The starting design is a nanobody modelled against a secreted protein, with its CDR2 beside a group of acidic residues and its CDR3 against an arginine on a strand.

Target: MPFRRLLTTALASTALALTSVGAVTVTATPAAAAPCGFYETSSDAYYNHCTSDGSRVVIHVRVALAPDYERCVGPGVTWLGSDEKIQGAHYVGRTC

Starting nanobody: EVQLVESGGGLVQAGESLRLSCAASGSLSGVIEIGWYRQPPGKQREGVAAILKRGRLLYAESVKGRFAISKANAKNTVYLQMNSLRPEDTAVYYCKVLIGSTDYWGQGTQVTVSS

In silico complex, binder last:
Amino acid sequence: MPFRRLLTTALASTALALTSVGAVTVTATPAAAAPCGFYETSSDAYYNHCTSDGSRVVIHVRVALAPDYERCVGPGVTWLGSDEKIQGAHYVGRTC
Amino acid sequence: EVQLVESGGGLVQAGESLRLSCAASGSLSGVIEIGWYRQPPGKQREGVAAILKRGRLLYAESVKGRFAISKANAKNTVYLQMNSLRPEDTAVYYCKVLIGSTDYWGQGTQVTVSS
């Protein structure tokens, strides 16, 4: 019974130094939330379908000097094309 | 609300020039596109030339080097200079303005190019 109490508290102190340095969590910075609906950058145009129910919606896409078109888009951000060609997009009032 | 009135159409010979005008009434604040479209006889309406965001110019391939779009802000007027006209340029020419999600169209002006 007395031999177990003489075992060594010395190993625990040096192990603590190894774990604290390796925990540089590069947390991926959350992407800034895109605005809902049509938005554009300096080079590209997007539509962000903000939904909580997983719905898919029909959008009307505006194209410079070419026929507009409709497309079905799911939740989240959809790339529509270059900013110079895409002039806008809006929900037409129906799901798909 | 914006109203658009086209003028300057007519009958011309191939190789001649014509200038179309589009006078706008109302505010052009927030304009995304100012453009010219045309509808040839028996065909769908097609884009010709546009002034886009940040003043960028875009032309249909069939008119590049022959047509020039411009605007006079003080007169609230958009022009289409049409040079080296060809019989295939025969169409009703429409002015269009896009503000937000709304298109505004003029009534059209006839251009006829005879050989």

Numbering runs sequentially along each chain. The nanobody's Lys53, Arg54 and Arg56 form salt bridges to the target's Glu40, Asp83 and Glu84. Its Tyr37, Ala50, Leu52 and Leu58 cover the target's Ala64 and Leu65, while Ile32 rests on the target's Gln87. Its Leu98, Ser101 and Asp103 surround the target's Arg62.

All structures and binding changes here are computed predictions, not measurements. Each mutant carries two replacements in the nanobody and is compared with the parent, the best design so far.

L52K and L58R replace leucines that touch the target's Ala64 and Leu65, respectively. The pair is predicted to weaken binding greatly. No reliable pose emerges, though two added charges may sit poorly on this nonpolar patch.

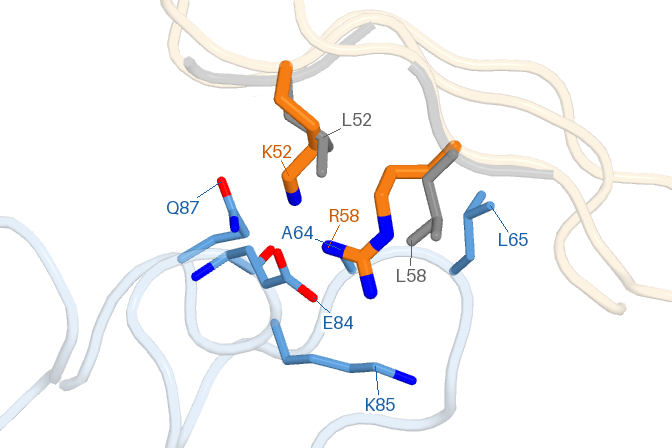
L52K and L58R overlaid on the parent's pose near the target's Ala64, Leu65 and Glu84, with old side chains gray, new ones orange and target residues blue. Only one of the repeated predictions is pictured each time, with dashes for its possible hydrogen bonds; the text counts only contacts that most of the models share.

L58K and S101T alter the leucine on the target's Leu65 and the serine whose backbone hydrogen-bonds to its Arg62. The prediction is a better binder, which becomes the parent. Lys58 lies along the target's Ala64 and Leu65 and pairs with Glu84, plausibly suiting a nonpolar patch with an acidic edge. Thr101 keeps the backbone bond and adds contact with the target's His90.

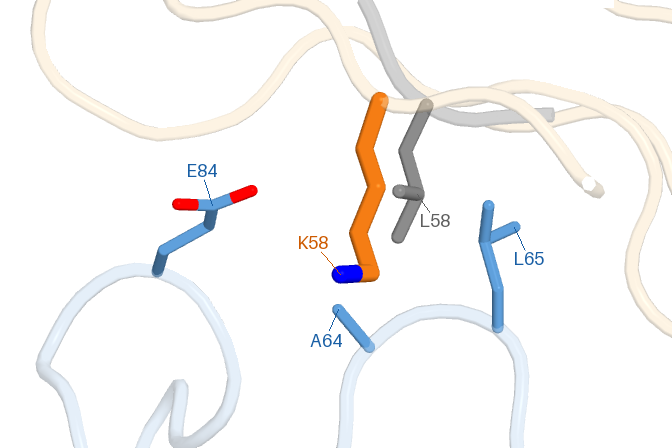
L58K beside the target's Ala64, Leu65 and Glu84.

I32L and R56T change the isoleucine on the target's Gln87 and the arginine that bridges to Asp83 and leans on Glu84. Modelled affinity falls sharply. Both new residues only graze the target, and although the nanobody's Leu52 reaches the target's Glu84, Lys58 loses its bridge there. Lost charge pairing is a likely contributor.

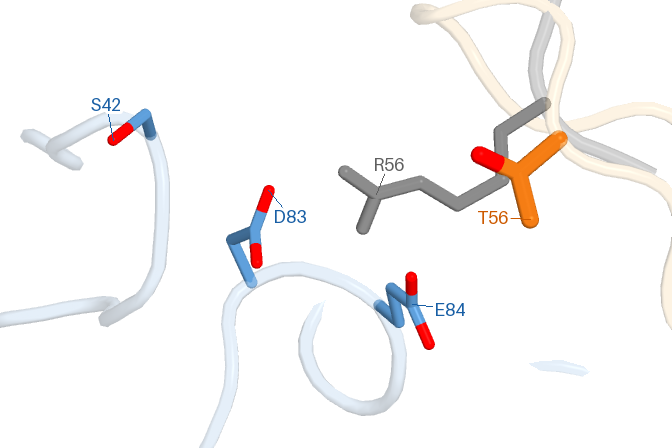
R56T near the target's Ser42, Asp83 and Glu84.

R56S and D103T remove the side chains paired with the target's Asp83 and Arg62. In the model, this impairs binding. Ser56 makes no lasting contact, Thr103 offers the target's Arg62 only a hydrogen bond, and Leu52 leaves the target's Ala64. Neutral groups probably cannot make up for the salt bridges.

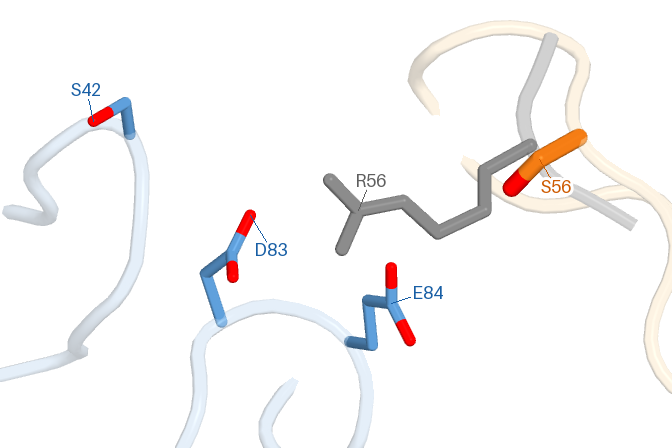
R56S near the target's Ser42, Asp83 and Glu84.

R54Y and R56T replace both arginines that bridge to the target's Asp83. Binding is predicted to weaken. Tyr54 just brushes the target's Glu40, Thr56 holds no contact, and Lys58 again loses its bridge, suggesting that this acidic surface needs positive partners.

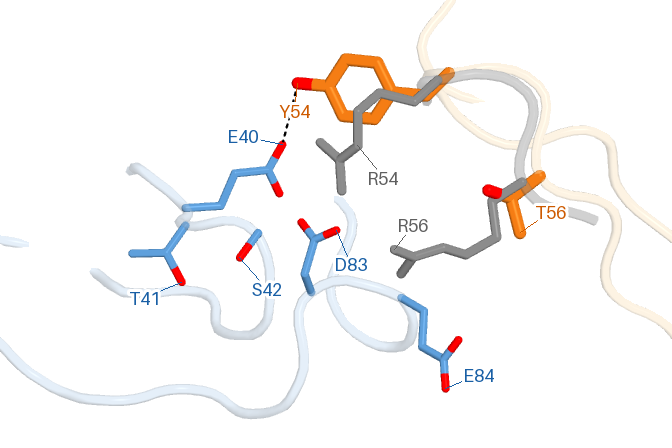
R54Y and R56T near the target's Glu40, Asp83 and Glu84.

I32N and D103E alter the residues on the target's Gln87 and Arg62. The expected result is a much worse binder. Glu103 keeps the salt bridge, but Asn32 hardly reaches the target's Gln87, and Leu52 meets the target's Glu84 as Lys58 loses its bridge. Keeping the charge at 103 is apparently not enough.

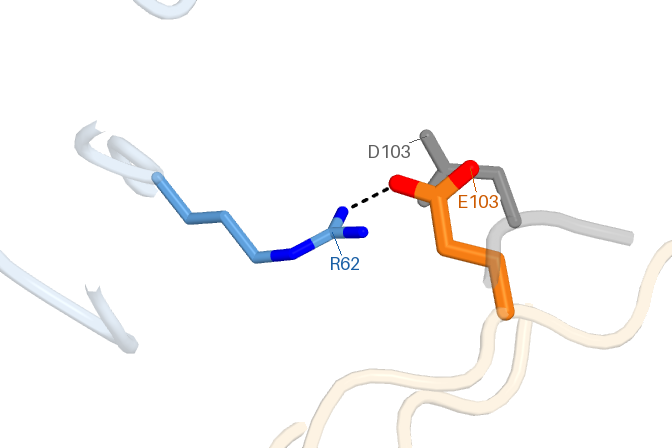
D103E beside the target's Arg62.

L52N and D103Q replace the leucine now touching the target's Ala64 and Gln87 and the aspartate paired with Arg62. Predicted affinity drops steeply. The pose is too uncertain to interpret, although giving up both nonpolar surface and a charge could be responsible.

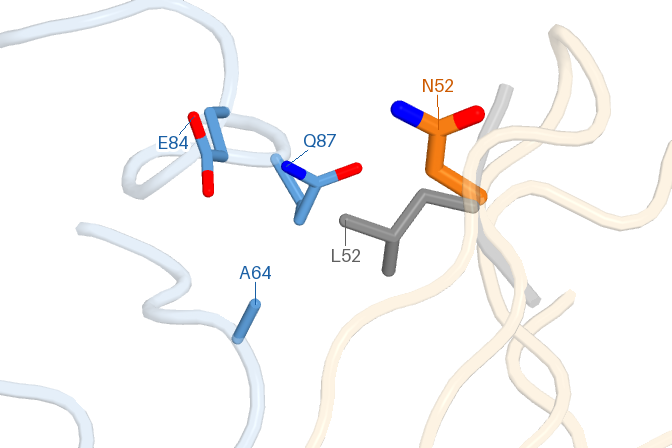
L52N overlaid on the parent's pose near the target's Ala64, Glu84 and Gln87.

R56Y and D103G take away the partners of the target's Asp83 and Arg62. Placed in the parent, they severely impair modelled binding. No dependable pose results, but neither new residue can form a salt bridge.

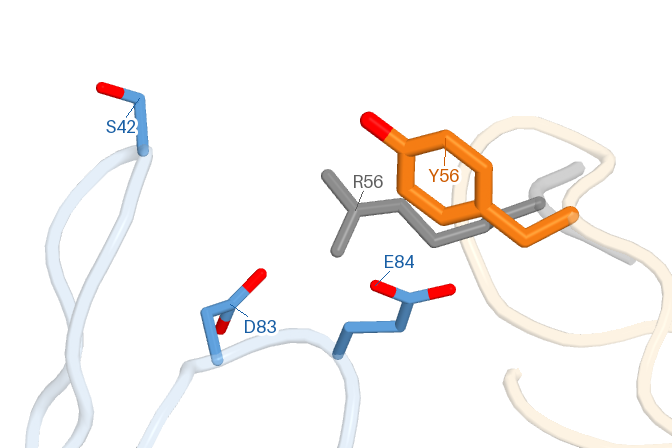
R56Y near the target's Ser42, Asp83 and Glu84.

I32V and E33K shorten the isoleucine on the target's Gln87 and reverse the charge of a glutamate that skims its Ala64, Leu65 and Gln87. Binding is predicted to be far weaker. The model settles on no clear pose, so contacts cannot explain the loss.

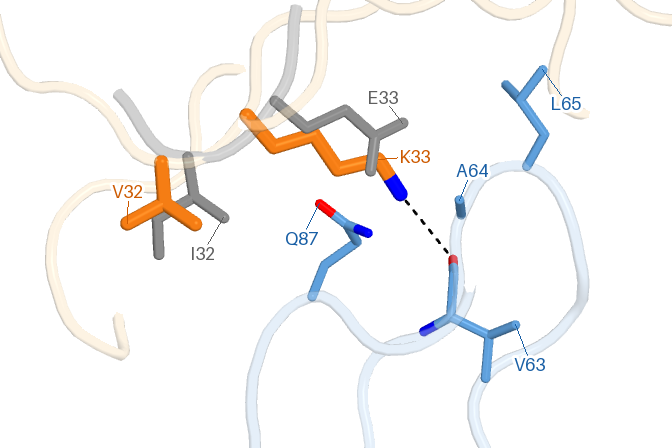
I32V and E33K near the target's Ala64, Leu65 and Gln87.

R56N and L98W change the arginine paired with the target's Asp83 and the leucine against Arg62. The model points to a worse binder. Trp98 spans the target's Arg62 and Gln87, and Lys53 bonds to the Gln87 backbone. These gains seem outweighed: Asn56 loses contact, Lys58 loses its bridge, Tyr37 loses a hydrogen bond to the target's Leu65 backbone, and the nanobody's Lys96 nears the like-charged Arg62.

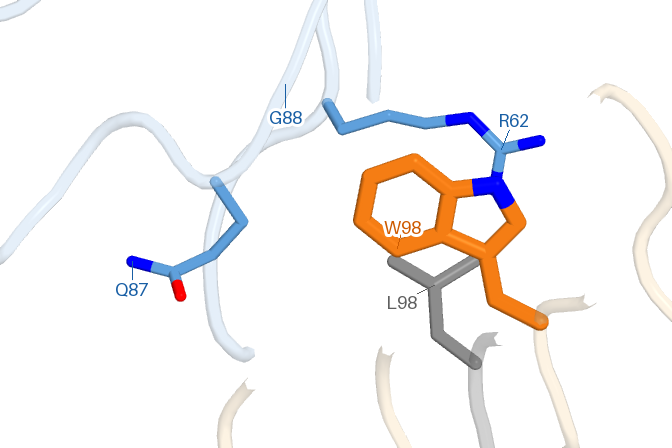
L98W beside the target's Arg62 and Gln87.

T102I and D103S replace a threonine that grazes the target's Arg62 and the aspartate paired with it. Computed affinity diminishes greatly. Neither new residue stays on the target, and the Lys58 bridge goes too. Leaving the target's Arg62 without its acidic partner probably contributes.

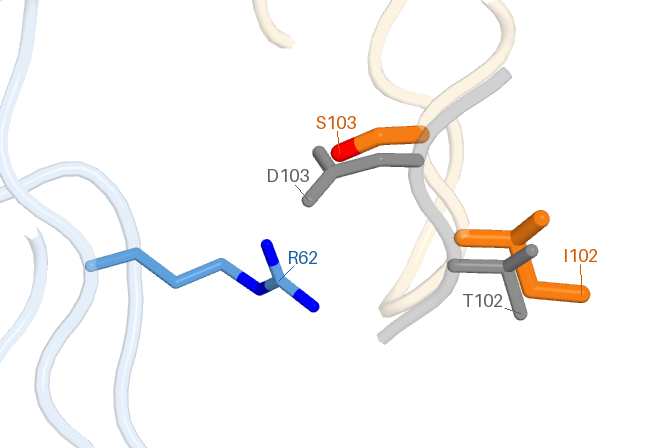
T102I and D103S near the target's Arg62.

E33L and K53R change the glutamate skimming the target's Ala64 and the lysine paired with its Glu40. Together they boost predicted binding, and this mutant becomes the parent. Leu33 settles on the target's Ala64, a natural match for a nonpolar side chain. Arg53 keeps the Glu40 bridge and hydrogen-bonds to the target's Gln87 backbone. Leu52 gains the target's Glu84, while Tyr37 loses its hydrogen bond. Either replacement could account for the improvement.

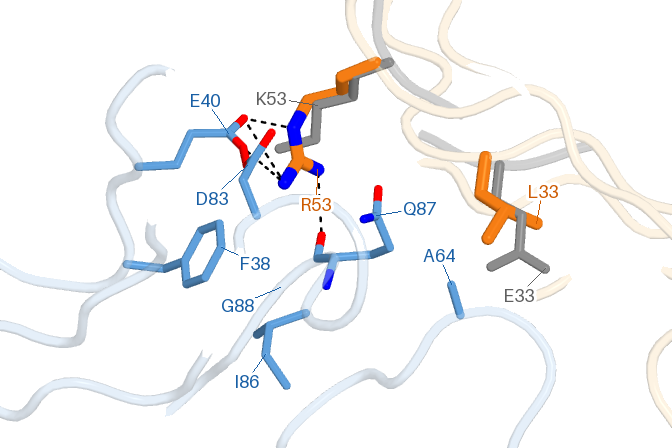
E33L and K53R among the target's Glu40, Ala64 and Gln87.

L52Y and L98I replace the leucine on the target's Glu84 and Gln87 and the one on Arg62. A large loss of binding is predicted. Ile98 still touches the target's Arg62, though Lys96 draws near that charge. Tyr52 meets the target's Ala64 and Gln87 and bonds to the Leu65 backbone, but the nanobody's Ile32, Leu33 and Tyr37 lose their packing. The ring may displace its neighbours.

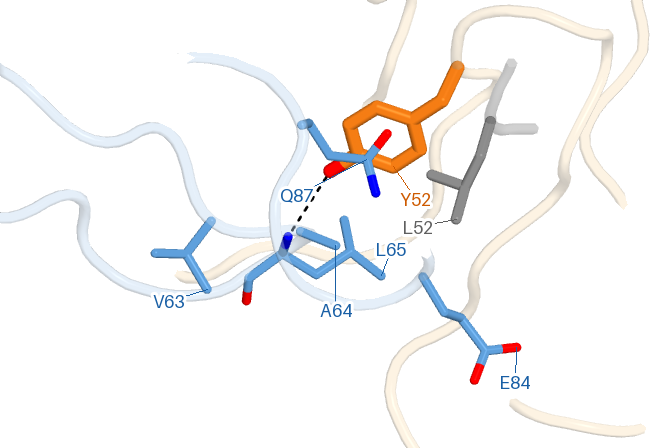
L52Y among the target's Ala64, Leu65, Glu84 and Gln87.

L33H and R56L alter the leucine on the target's Ala64 and the arginine at Asp83 and Glu84. By prediction, this is a far worse binder. His33 and Leu56 still touch the target's Ala64 and Glu84, respectively, so the missing Asp83 bridge or the greater polarity at 33 may be the cause.

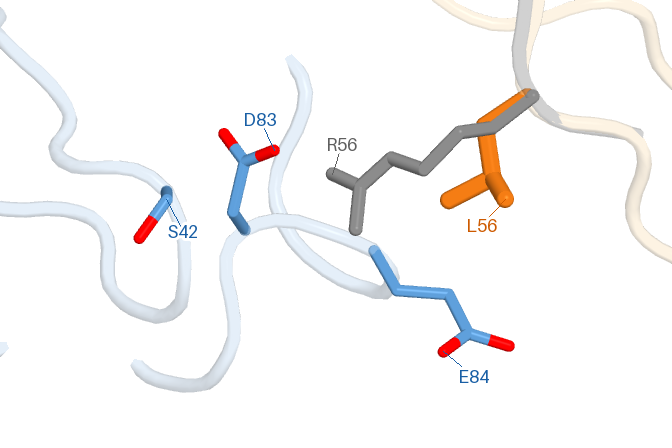
R56L near the target's Ser42, Asp83 and Glu84.

L33A and R53P trim the leucine on the target's Ala64 and remove the arginine linking Glu40 and Gln87. Expected affinity falls heavily. No trustworthy pose remains; alanine offers less surface, and proline lacks the charge and may distort CDR2.

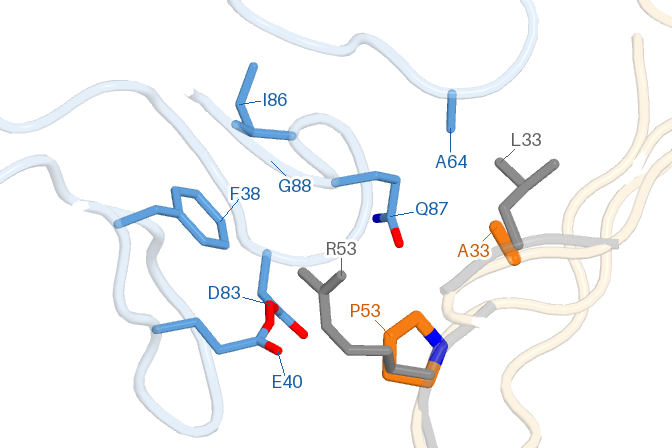
L33A and R53P overlaid on the parent's pose near the target's Glu40, Ala64 and Gln87.

I32N and L98V change the residues on the target's Gln87 and Arg62. They strongly impair binding in the model. Asn32 scarcely touches the target's Gln87, while Val98 stays on Arg62. The nanobody's Arg53 and Arg54 gain contacts, but its Lys96 approaches the target's Arg62. Looser packing and charge repulsion may both matter.

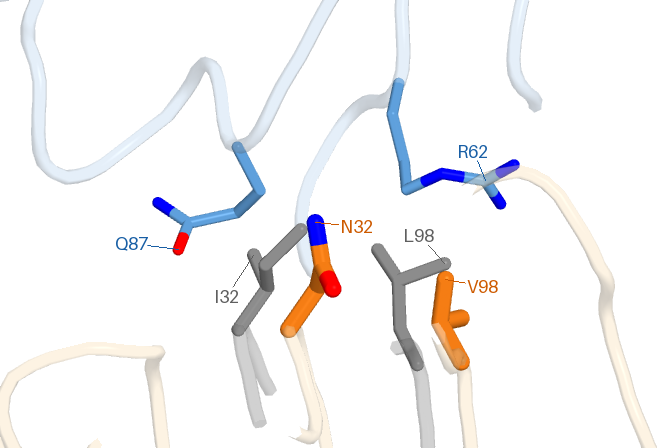
I32N and L98V beside the target's Gln87 and Arg62.

A50Y and T101H put rings in place of the alanine on the target's Leu65 and the threonine at Arg62 and His90. Binding is predicted to weaken greatly. Crowding is possible, but there is no credible pose to confirm it.

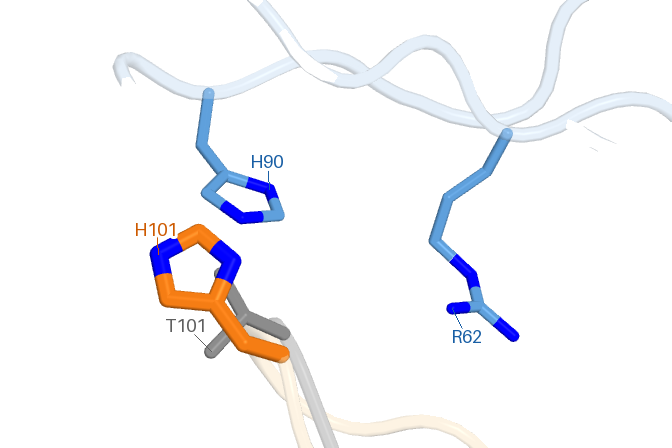
T101H near the target's Arg62 and His90.

G55D and T101I replace a glycine with no lasting target contact and that same threonine. The forecast is a better binder, and both are kept. Asp55 stays off the target, while Ile101 retains the backbone bond to the target's Arg62 and the contact with His90. A more hydrophobic side chain may fit the histidine ring better, but the unchanged contacts leave the gain unexplained.

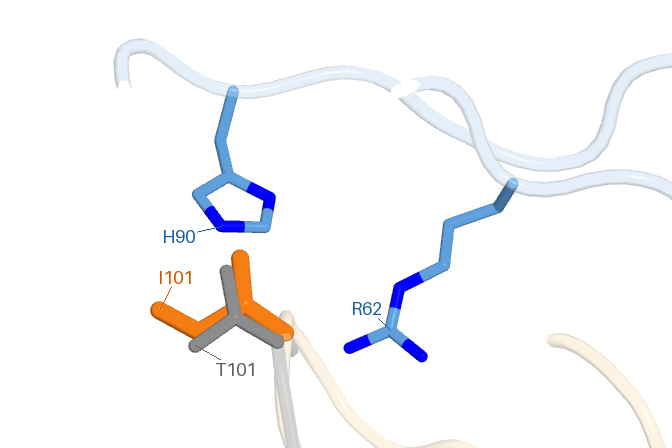
T101I beside the target's Arg62 and His90.

This mutant is the best overall, carrying E33L, K53R, G55D, L58K and T101I. It is predicted to bind far better than the start, with moderate confidence in the modelled interface.

Final nanobody: EVQLVESGGGLVQAGESLRLSCAASGSLSGVILIGWYRQPPGKQREGVAAILRRDRLKYAESVKGRFAISKANAKNTVYLQMNSLRPEDTAVYYCKVLIGITDYWGQGTQVTVSS

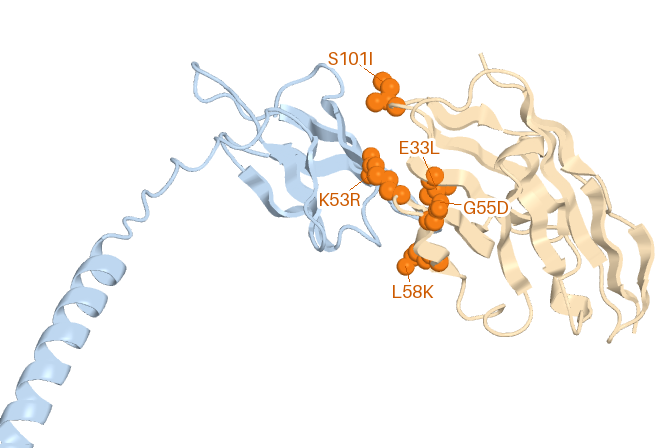
The final complex, with the target pale blue, the nanobody pale orange and side chains that differ from the start as orange spheres.

For this target, the predictions favor a positively charged CDR2: Arg53 facing the target's Glu40, Arg54 and Arg56 facing Asp83, and Lys58 reaching Glu84. They favor aliphatic packing alongside it, with the nanobody's Leu33 and Ala50 on the target's Ala64 and Leu65, and its Ile32 and Leu52 on Gln87. The target's Arg62 is best served by Asp103, Leu98 and the backbone at 101, where a branched side chain also meets the target's His90.

They disfavor neutral residues at 56, rings at 50 or 52, and drawing the nanobody's Lys96 toward the target's Arg62. Every mutant altering Ile32, Leu52, Arg56, Leu98 or Asp103 is predicted to bind worse, even where the replacement is conservative. Because replacements come in pairs, these repeated patterns are firmer guidance than any single one.